Substitutions in a minibinder against a Pedobacter single-stranded DNA-binding protein

The target was single-stranded DNA-binding protein from Pedobacter.

Target sequence: MKNSKNSLQLVGFAGSDPKIFNLESGKRMAKLSIAVNDSYRDSEGKSKTHWFDLIFWNNKMSLVEDIVKKGTKFSIKGSLTTQTFTDKDQKTVTKTAIVVNHLEIVSPEQEEE

Starting binder sequence: MEEAEEIVEEFLEARLKDGGDFMEPFAEASIGLWALLEQAEEEGDEERLRRAKRYADQLNDRRDAWLEENEAEED

A model of the two together, with the target as the first chain:
């Protein structure tokens, strides 16, 4: 029950190359932003771009490291979380990220209409 | 960012006695860890970065153990 309440899928483009953290165990963690274009267009024909931060865990980092680059189109499924922190200046900082549990590269040839 | 560290530590010290829900607490811990990693890098504090990476290893171990026990699909 609980997992079905926090599940999302996004398709978008990598905003940068992934940032890889090499852990002491030899495992890796990655951070990446995804740019998702809104399907809605305003009266001028412009759409908005939404940016989300992604966190990748596990030993299946080869796809992220080797294939995902700035501009790569990809799909993810994951869980959204938001946390609020108080920094050293007593200022509220809110971070929102998606913890990814599935990633798939989207081939441009696969899209028709 | 002491709250981010507390969130990670509470997850690592907790057991799944409270109902066995793993994914939501893990996601919350993951974002706390991300904040620790970014702050350590921004400040150039190598000791804090190493500490954050040790937290990351512990979180990863907990996720791997949960996946193995629950036979969840892994991406």
């Amino acid at each position: 029950m609980k997992n079905s309440k926090n599940s999302l899928q996004l398709v978008g483009f990598a905003g940068s190359d992934p940032k890889i953290f090499n852990l002491e165990s030899g495992k890796r963690m990655a951070k990446l932003s995804i740019a998702v274009n809104d399907s809605y267009r305003d009266s001028e024909g412009k759409s908005k771009t939404h940016w989300f931060d992604l966190i990748f865990w596990n030993n299946k980092m080869s796809l992220v490291e080797d294939i995902v680059k700035k501009g790569t189109k990809f799909s993810i499924k994951g869980s959204l979380t938001t946390q609020t922190f108080t920094d050293k200046d007593q200022k509220t900082v809110t971070k929102t990220a998606i913890v990814v549990n599935h990633l798939e590269i989207v081939s441009p040839e696969q899209e028709e209409e | 960012m002491e709250e981010a560290e507390e969130i990670v530590e509470e997850f690592l010290e907790a057991r799944l006695k409270d109902g066995g829900d793993f994914m939501e607490p893990f996601a919350e811990a993951s974002i706390g860890l991300w904040a620790l990693l970014e702050q350590a890098e921004e400040e150039g504090d190598e000791e804090r970065l190493r500490r954050a990476k040790r937290y990351a290893d512990q979180l990863n171990d907990r996720r791997d153990a949960w996946l193995e026990e629950n036979e969840a699909e892994e991406d």

Nothing was measured at the bench; every structure and every effect on binding was a model's prediction.

The first design combined Leu33→Thr, Leu37→Ala and Glu41→Phe in the binder's second helix. Leu33 had rested on the target's Met29 and Trp57, Leu37 on its Phe21 and Met29, and Glu41 on its Phe21, with a salt bridge to its Lys19. Judged against the starting template, the substitutions greatly diminished predicted binding and were dropped. No reliable complex emerged. Lost hydrophobic cover and a lost charge pair were both plausible causes.

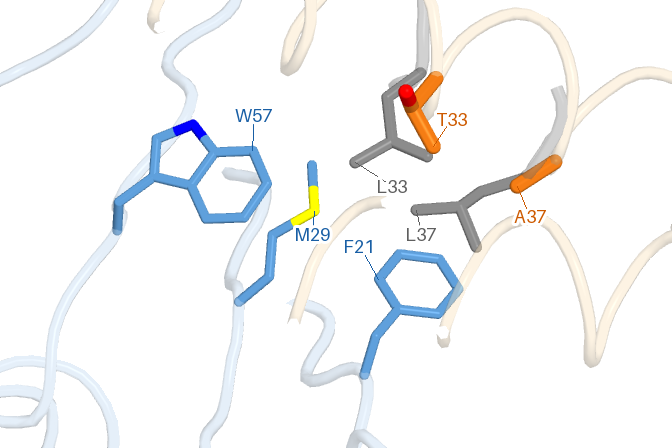
Leu33→Thr and Leu37→Ala are overlaid on the template's pose near target Phe21, Met29 and Trp57, with old side chains gray, new ones orange and target residues blue. Each close-up shows one of several predicted models, with close polar atoms joined by dashes; the text follows the consensus of the predictions, so the two can differ.

Glu3→Ala, Asp21→Glu and Asn60→Gln changed one residue in each helix. Glu3 had touched target Phe85 and hydrogen-bonded to the Thr86 backbone, Asp21 had grazed target Asn3, and Asn60 had lain against target Lys27 and Trp57. The set left predicted binding about unchanged and was not kept. Ala3 lost the hydrogen bond and Glu21 made no lasting contact, while Gln60 bonded to the backbone of target Arg28 and Asn58, so gains and losses may have cancelled.

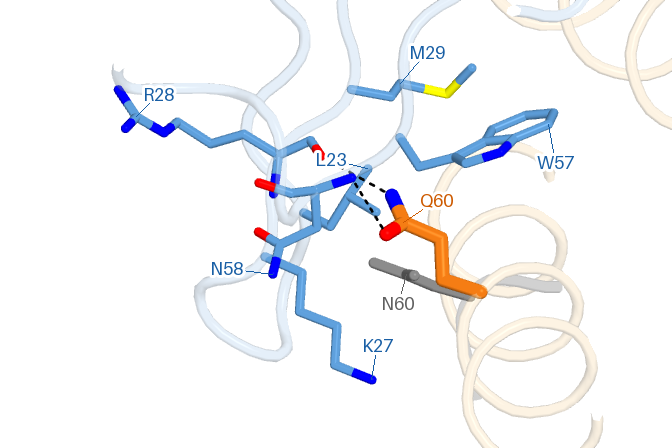
Asn60→Gln is shown with target Lys27, Arg28, Trp57 and Asn58.

Ala27→Lys, in the second helix, came with Arg54→Tyr and Asp61→Glu in the third. Ala27 had sat against target Thr81 and Val99, Arg54 had touched target Glu24, and Asp61 had paired with target Lys27. This binder underperformed the template in the prediction and could not be placed with confidence. Lysine may have been too large for the alanine's site, though its effect was not isolated.

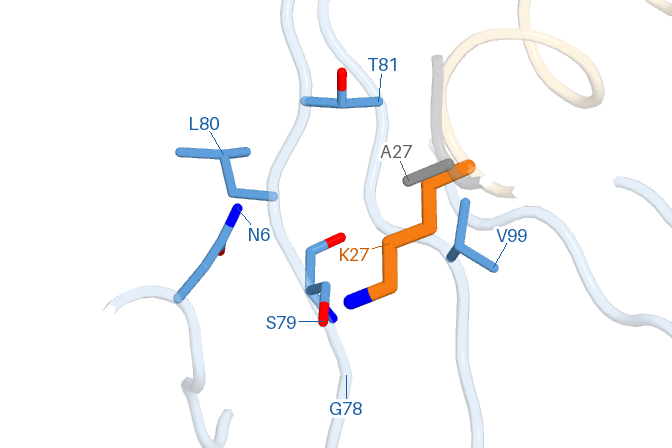
Ala27→Lys is overlaid on the template's pose near target Ser79, Thr81 and Val99.

Ile31→Leu altered a second-helix residue that had contacted target Thr81, Gln83, Lys95, Thr96 and Ala97. Compared with the template, it conferred greatly improved predicted binding, and this design became the template. Leu31 kept target Thr81, Gln83 and Lys95, but exchanged Thr96 and Ala97 for Thr82. Leucine branches farther from the backbone and favors helices more than isoleucine does, so it probably sat better against these strands. A few contacts disappeared elsewhere, suggesting that fit mattered more than extent.

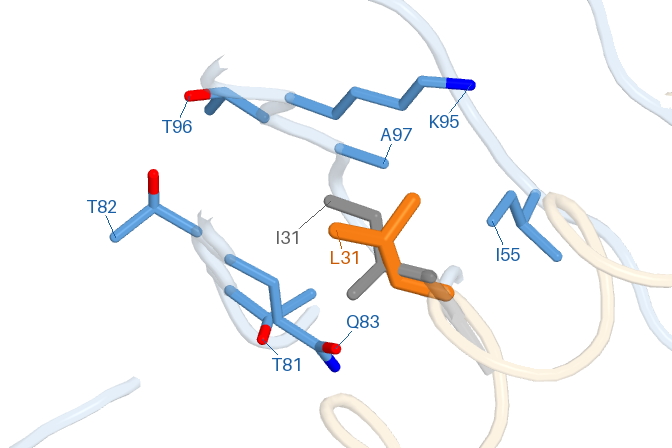
Ile31→Leu is shown with target Thr81, Thr82, Gln83 and Lys95.

Glu38→Tyr was paired with Ala56→Thr. In the second helix, Glu38 had touched target Phe21 and formed a salt bridge with target Lys31; in the third, Ala56 had rested on target Leu23 and Trp57. The pair sharply weakened modelled binding and gave no dependable pose. Removing an acid beside a lysine could have been responsible, as could crowding by the branched threonine.

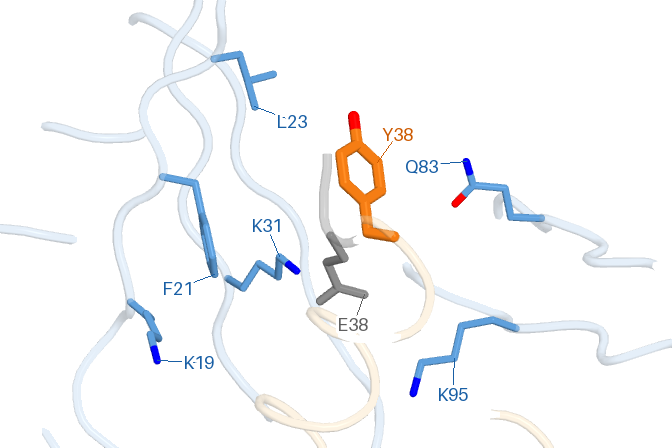
Glu38→Tyr is shown with target Phe21, Lys31 and Lys95.

Glu24→Arg reversed a charge in the binder's second helix, at a residue that had only brushed target Asn6. The resulting binder was predicted to underperform the template. Arg24 found no steady partner; elsewhere, binder Trp34 lost contact with target Lys19, while binder Arg54 gained a salt bridge to the target's own Glu24. These mixed shifts did not clearly explain the decline.

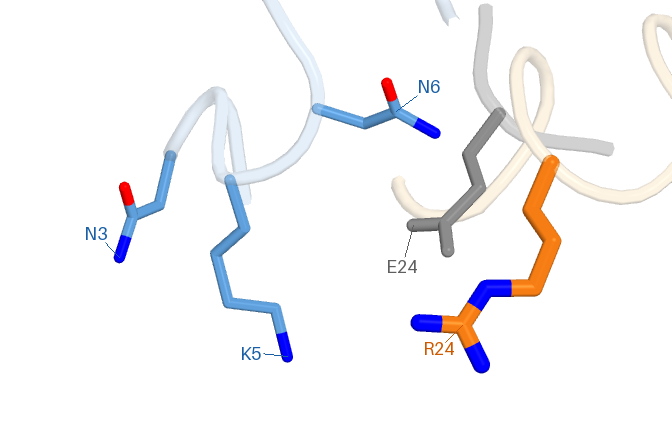
Glu24→Arg is shown with target Asn3, Lys5 and Asn6.

Arg63→Asp replaced a third-helix residue that had leaned on target Trp57. Judged against the template, it made essentially no difference to computed binding, and arginine stayed. Asp63 hydrogen-bonded to target Asn59, and binder Asn60 gained a bond to the backbone of target Asn58, perhaps offsetting the lost packing.

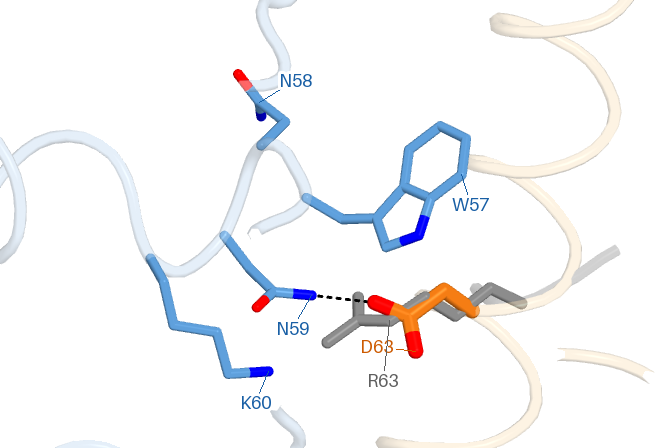
Arg63→Asp is shown with target Trp57, Asn58 and Asn59.

Met23→Ile and Leu37→Ile both fell in the second helix, where Met23 had skimmed target Ser79 and Asn101 and Leu37 had met target Phe21. Together they greatly weakened predicted binding, leaving the pose uncertain. Branching next to the backbone may have strained the helix or its packing, which would echo the preference for leucine at position 31.

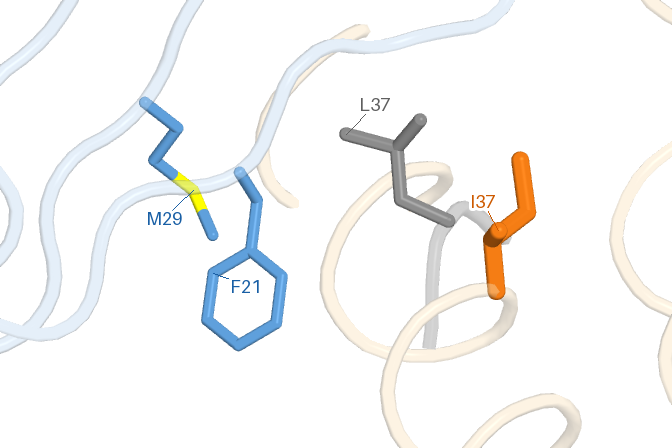
Leu37→Ile is shown with target Phe21 and Met29.

In the same helix, Glu28→Tyr and Leu37→Gly replaced residues that had touched target Gln83 and Phe21, respectively. The binder bearing them fell far below the template in the prediction, with no trustworthy complex to inspect. Glycine would remove a hydrophobic contact and loosen the helix, although the bulky tyrosine may also have contributed.

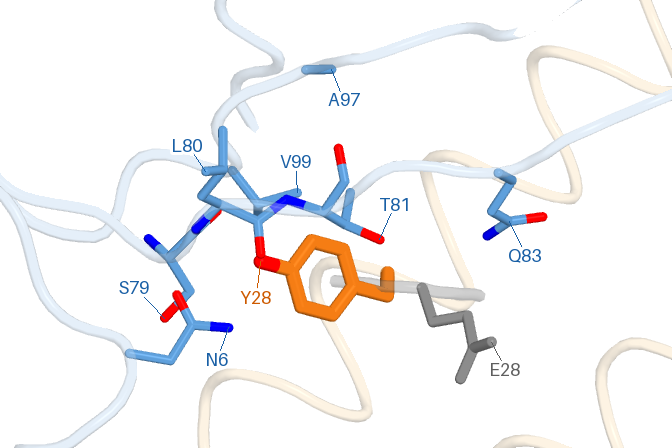
Glu28→Tyr is overlaid on the template's pose near target Thr81 and Gln83.

Leu31→Ala shortened the side chain lying on target Thr81, Thr82, Gln83 and Lys95. Relative to the template, it conferred much poorer predicted binding. The model found no convincing placement, probably because a methyl group could not fill the space that leucine had occupied.

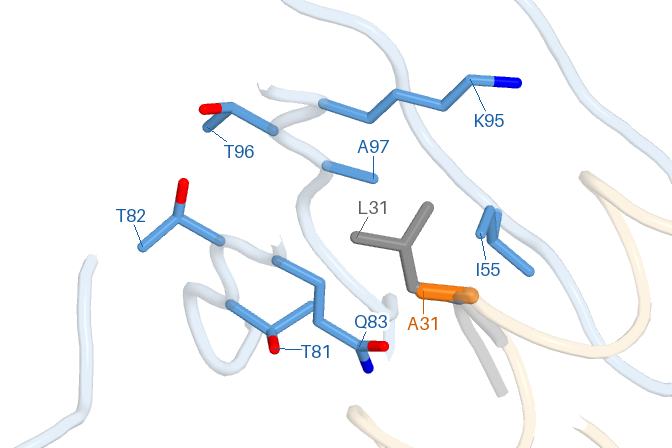
Leu31→Ala is overlaid on the template's pose near target Thr81, Gln83 and Lys95.

Leu31→Met put a longer, unbranched side chain in place of the leucine on that same patch. It greatly weakened modelled binding, so leucine remained. Met31 reached target Ile55, Thr96 and Ala97 but lost Thr82, much resembling the original isoleucine in its contacts. Hydrophobic character alone was apparently insufficient, and methionine's flexibility may have added a cost.

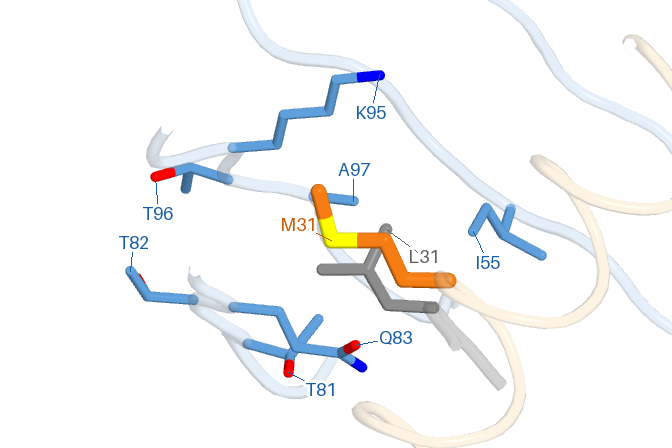
Leu31→Met is shown with target Ile55, Thr82, Thr96 and Ala97.

Arg54→Ala and Asn70→Ile changed the third helix, where Arg54 had lightly touched target Glu24 and Asn70 had no regular partner. This binder was predicted to underperform the template by a wide margin, and its pose was unresolved. The sparse contacts of the old residues did not account for so large a loss.

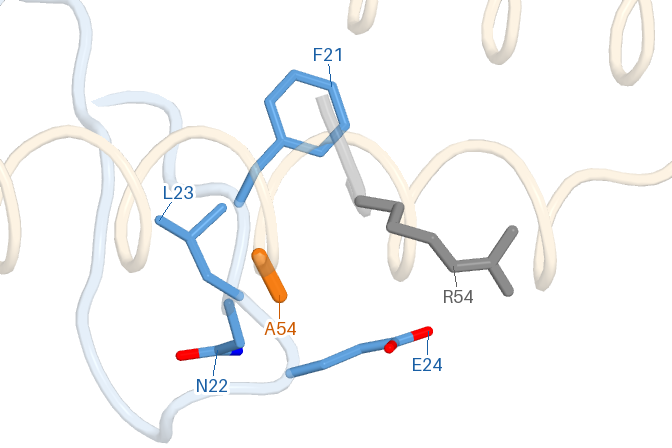
Arg54→Ala is overlaid on the template's pose near target Leu23 and Glu24.

Glu3→Asp, Gly19→Pro and Ala56→Gly were made together. Glu3 had hydrogen-bonded to target Thr86, Gly19 had made no stable contact from early in the second helix, and Ala56 had lain on target Leu23 and Trp57. Judged against the template, the set improved predicted binding, and all three were carried forward. Asp3 and Gly56 made only glancing contacts and Pro19 no steady one, but binder Met1, Ile7 and Ser30 gained packing against target Thr84, Phe85 and Val99, respectively. The helices may have settled differently, though no single substitution could be credited.

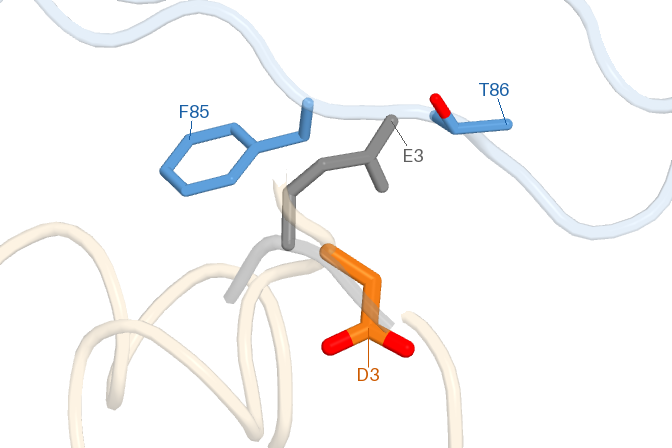
Glu3→Asp is shown with target Phe85 and Thr86.

Ser30→Met enlarged a second-helix residue that had hydrogen-bonded to target Trp57 and nestled against both it and Val99. The substitution severely weakened predicted binding. Met30 still touched the tryptophan but lost the hydrogen bond and the valine contact, and binder Glu28 and Leu31 lost some packing too. The site seemed to need a small polar side chain.

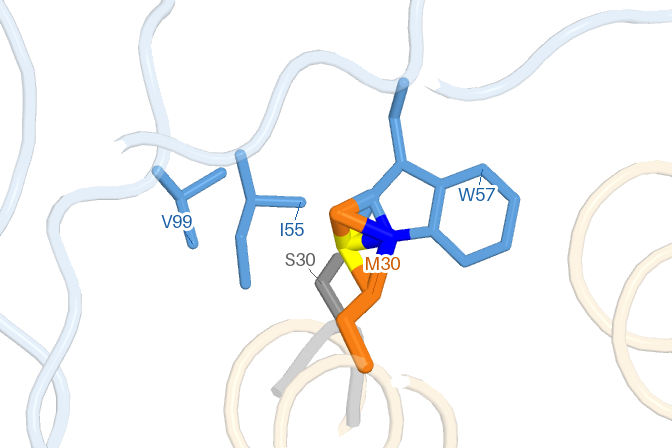
Ser30→Met is shown with target Ile55, Trp57 and Val99.

Glu68→Ala and Glu73→Ala removed two acids late in the third helix, neither in sustained contact with the target. The binder performed like the template in the prediction and was not adopted. Ala68 remained unengaged and Ala73 merely grazed target Lys2, consistent with both lying outside the main interface.

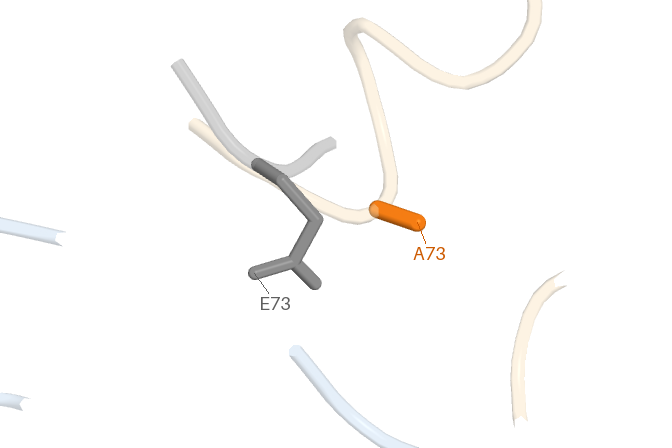
Glu73→Ala is shown with the old binder overlaid on the new pose and no target residue near enough to draw.

Glu28→Asp shortened the acid resting on target Gln83, while Leu67→Glu replaced a third-helix residue with no steady contact. The pair strengthened predicted binding and entered the template. Asp28 hydrogen-bonded to target Thr81 and Gln83, Glu67 bonded to target Asn59, and binder Met23 gained packing against target Asn101. Both carboxylates appeared well placed to accept hydrogen bonds, and either or both could have supplied the gain.

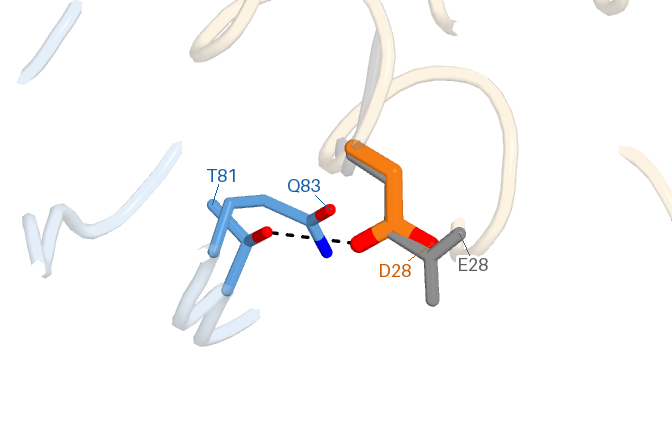
Glu28→Asp is shown with target Thr81 and Gln83.

That design was the best overall, predicted to bind far better than the starting binder and modelled with a confident interface. It carried Glu3→Asp, Gly19→Pro, Glu28→Asp, Ile31→Leu, Ala56→Gly and Leu67→Glu.

Final binder sequence: MEDAEEIVEEFLEARLKDPGDFMEPFADASLGLWALLEQAEEEGDEERLRRAKRYGDQLNDRRDAWEEENEAEED

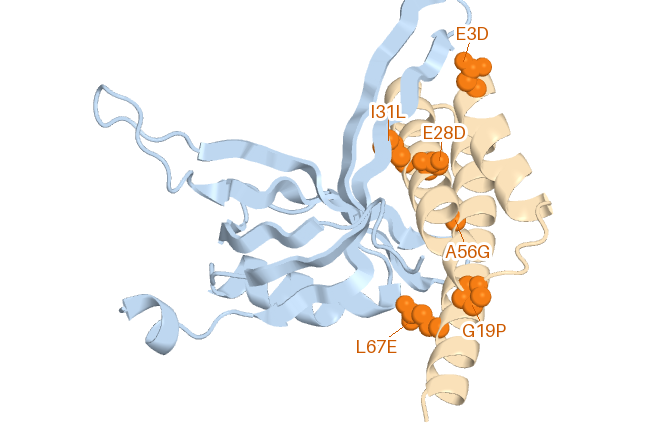
The final complex is shown with the target pale blue, the binder pale orange and the side chains that differ from the start as orange spheres.

The predictions favored an interface carried by the binder's second helix. The clearest preferences were for leucine at position 31, against target Thr81 to Gln83 and Lys95, and for a small hydrogen-bonding serine at 30, beside target Trp57. Less direct evidence supported a small residue at 27, leucines at 33 and 37 over target Met29, Trp57 and Phe21, and acids at 38 and 41 facing target Lys31, Lys95 and Lys19. Binder Phe26 and Trp34 supplied aromatic packing but were never varied. Around this core, the first helix covered target Phe85, and Asp28 and Glu67 were favored as a pair that added hydrogen bonds.

The predictions disfavored isoleucine, alanine or methionine at binder position 31, methionine at 30 and arginine at 24. Every design that replaced binder Leu37 or Arg54 also lost predicted binding, though always alongside other substitutions, so keeping both was the more cautious reading.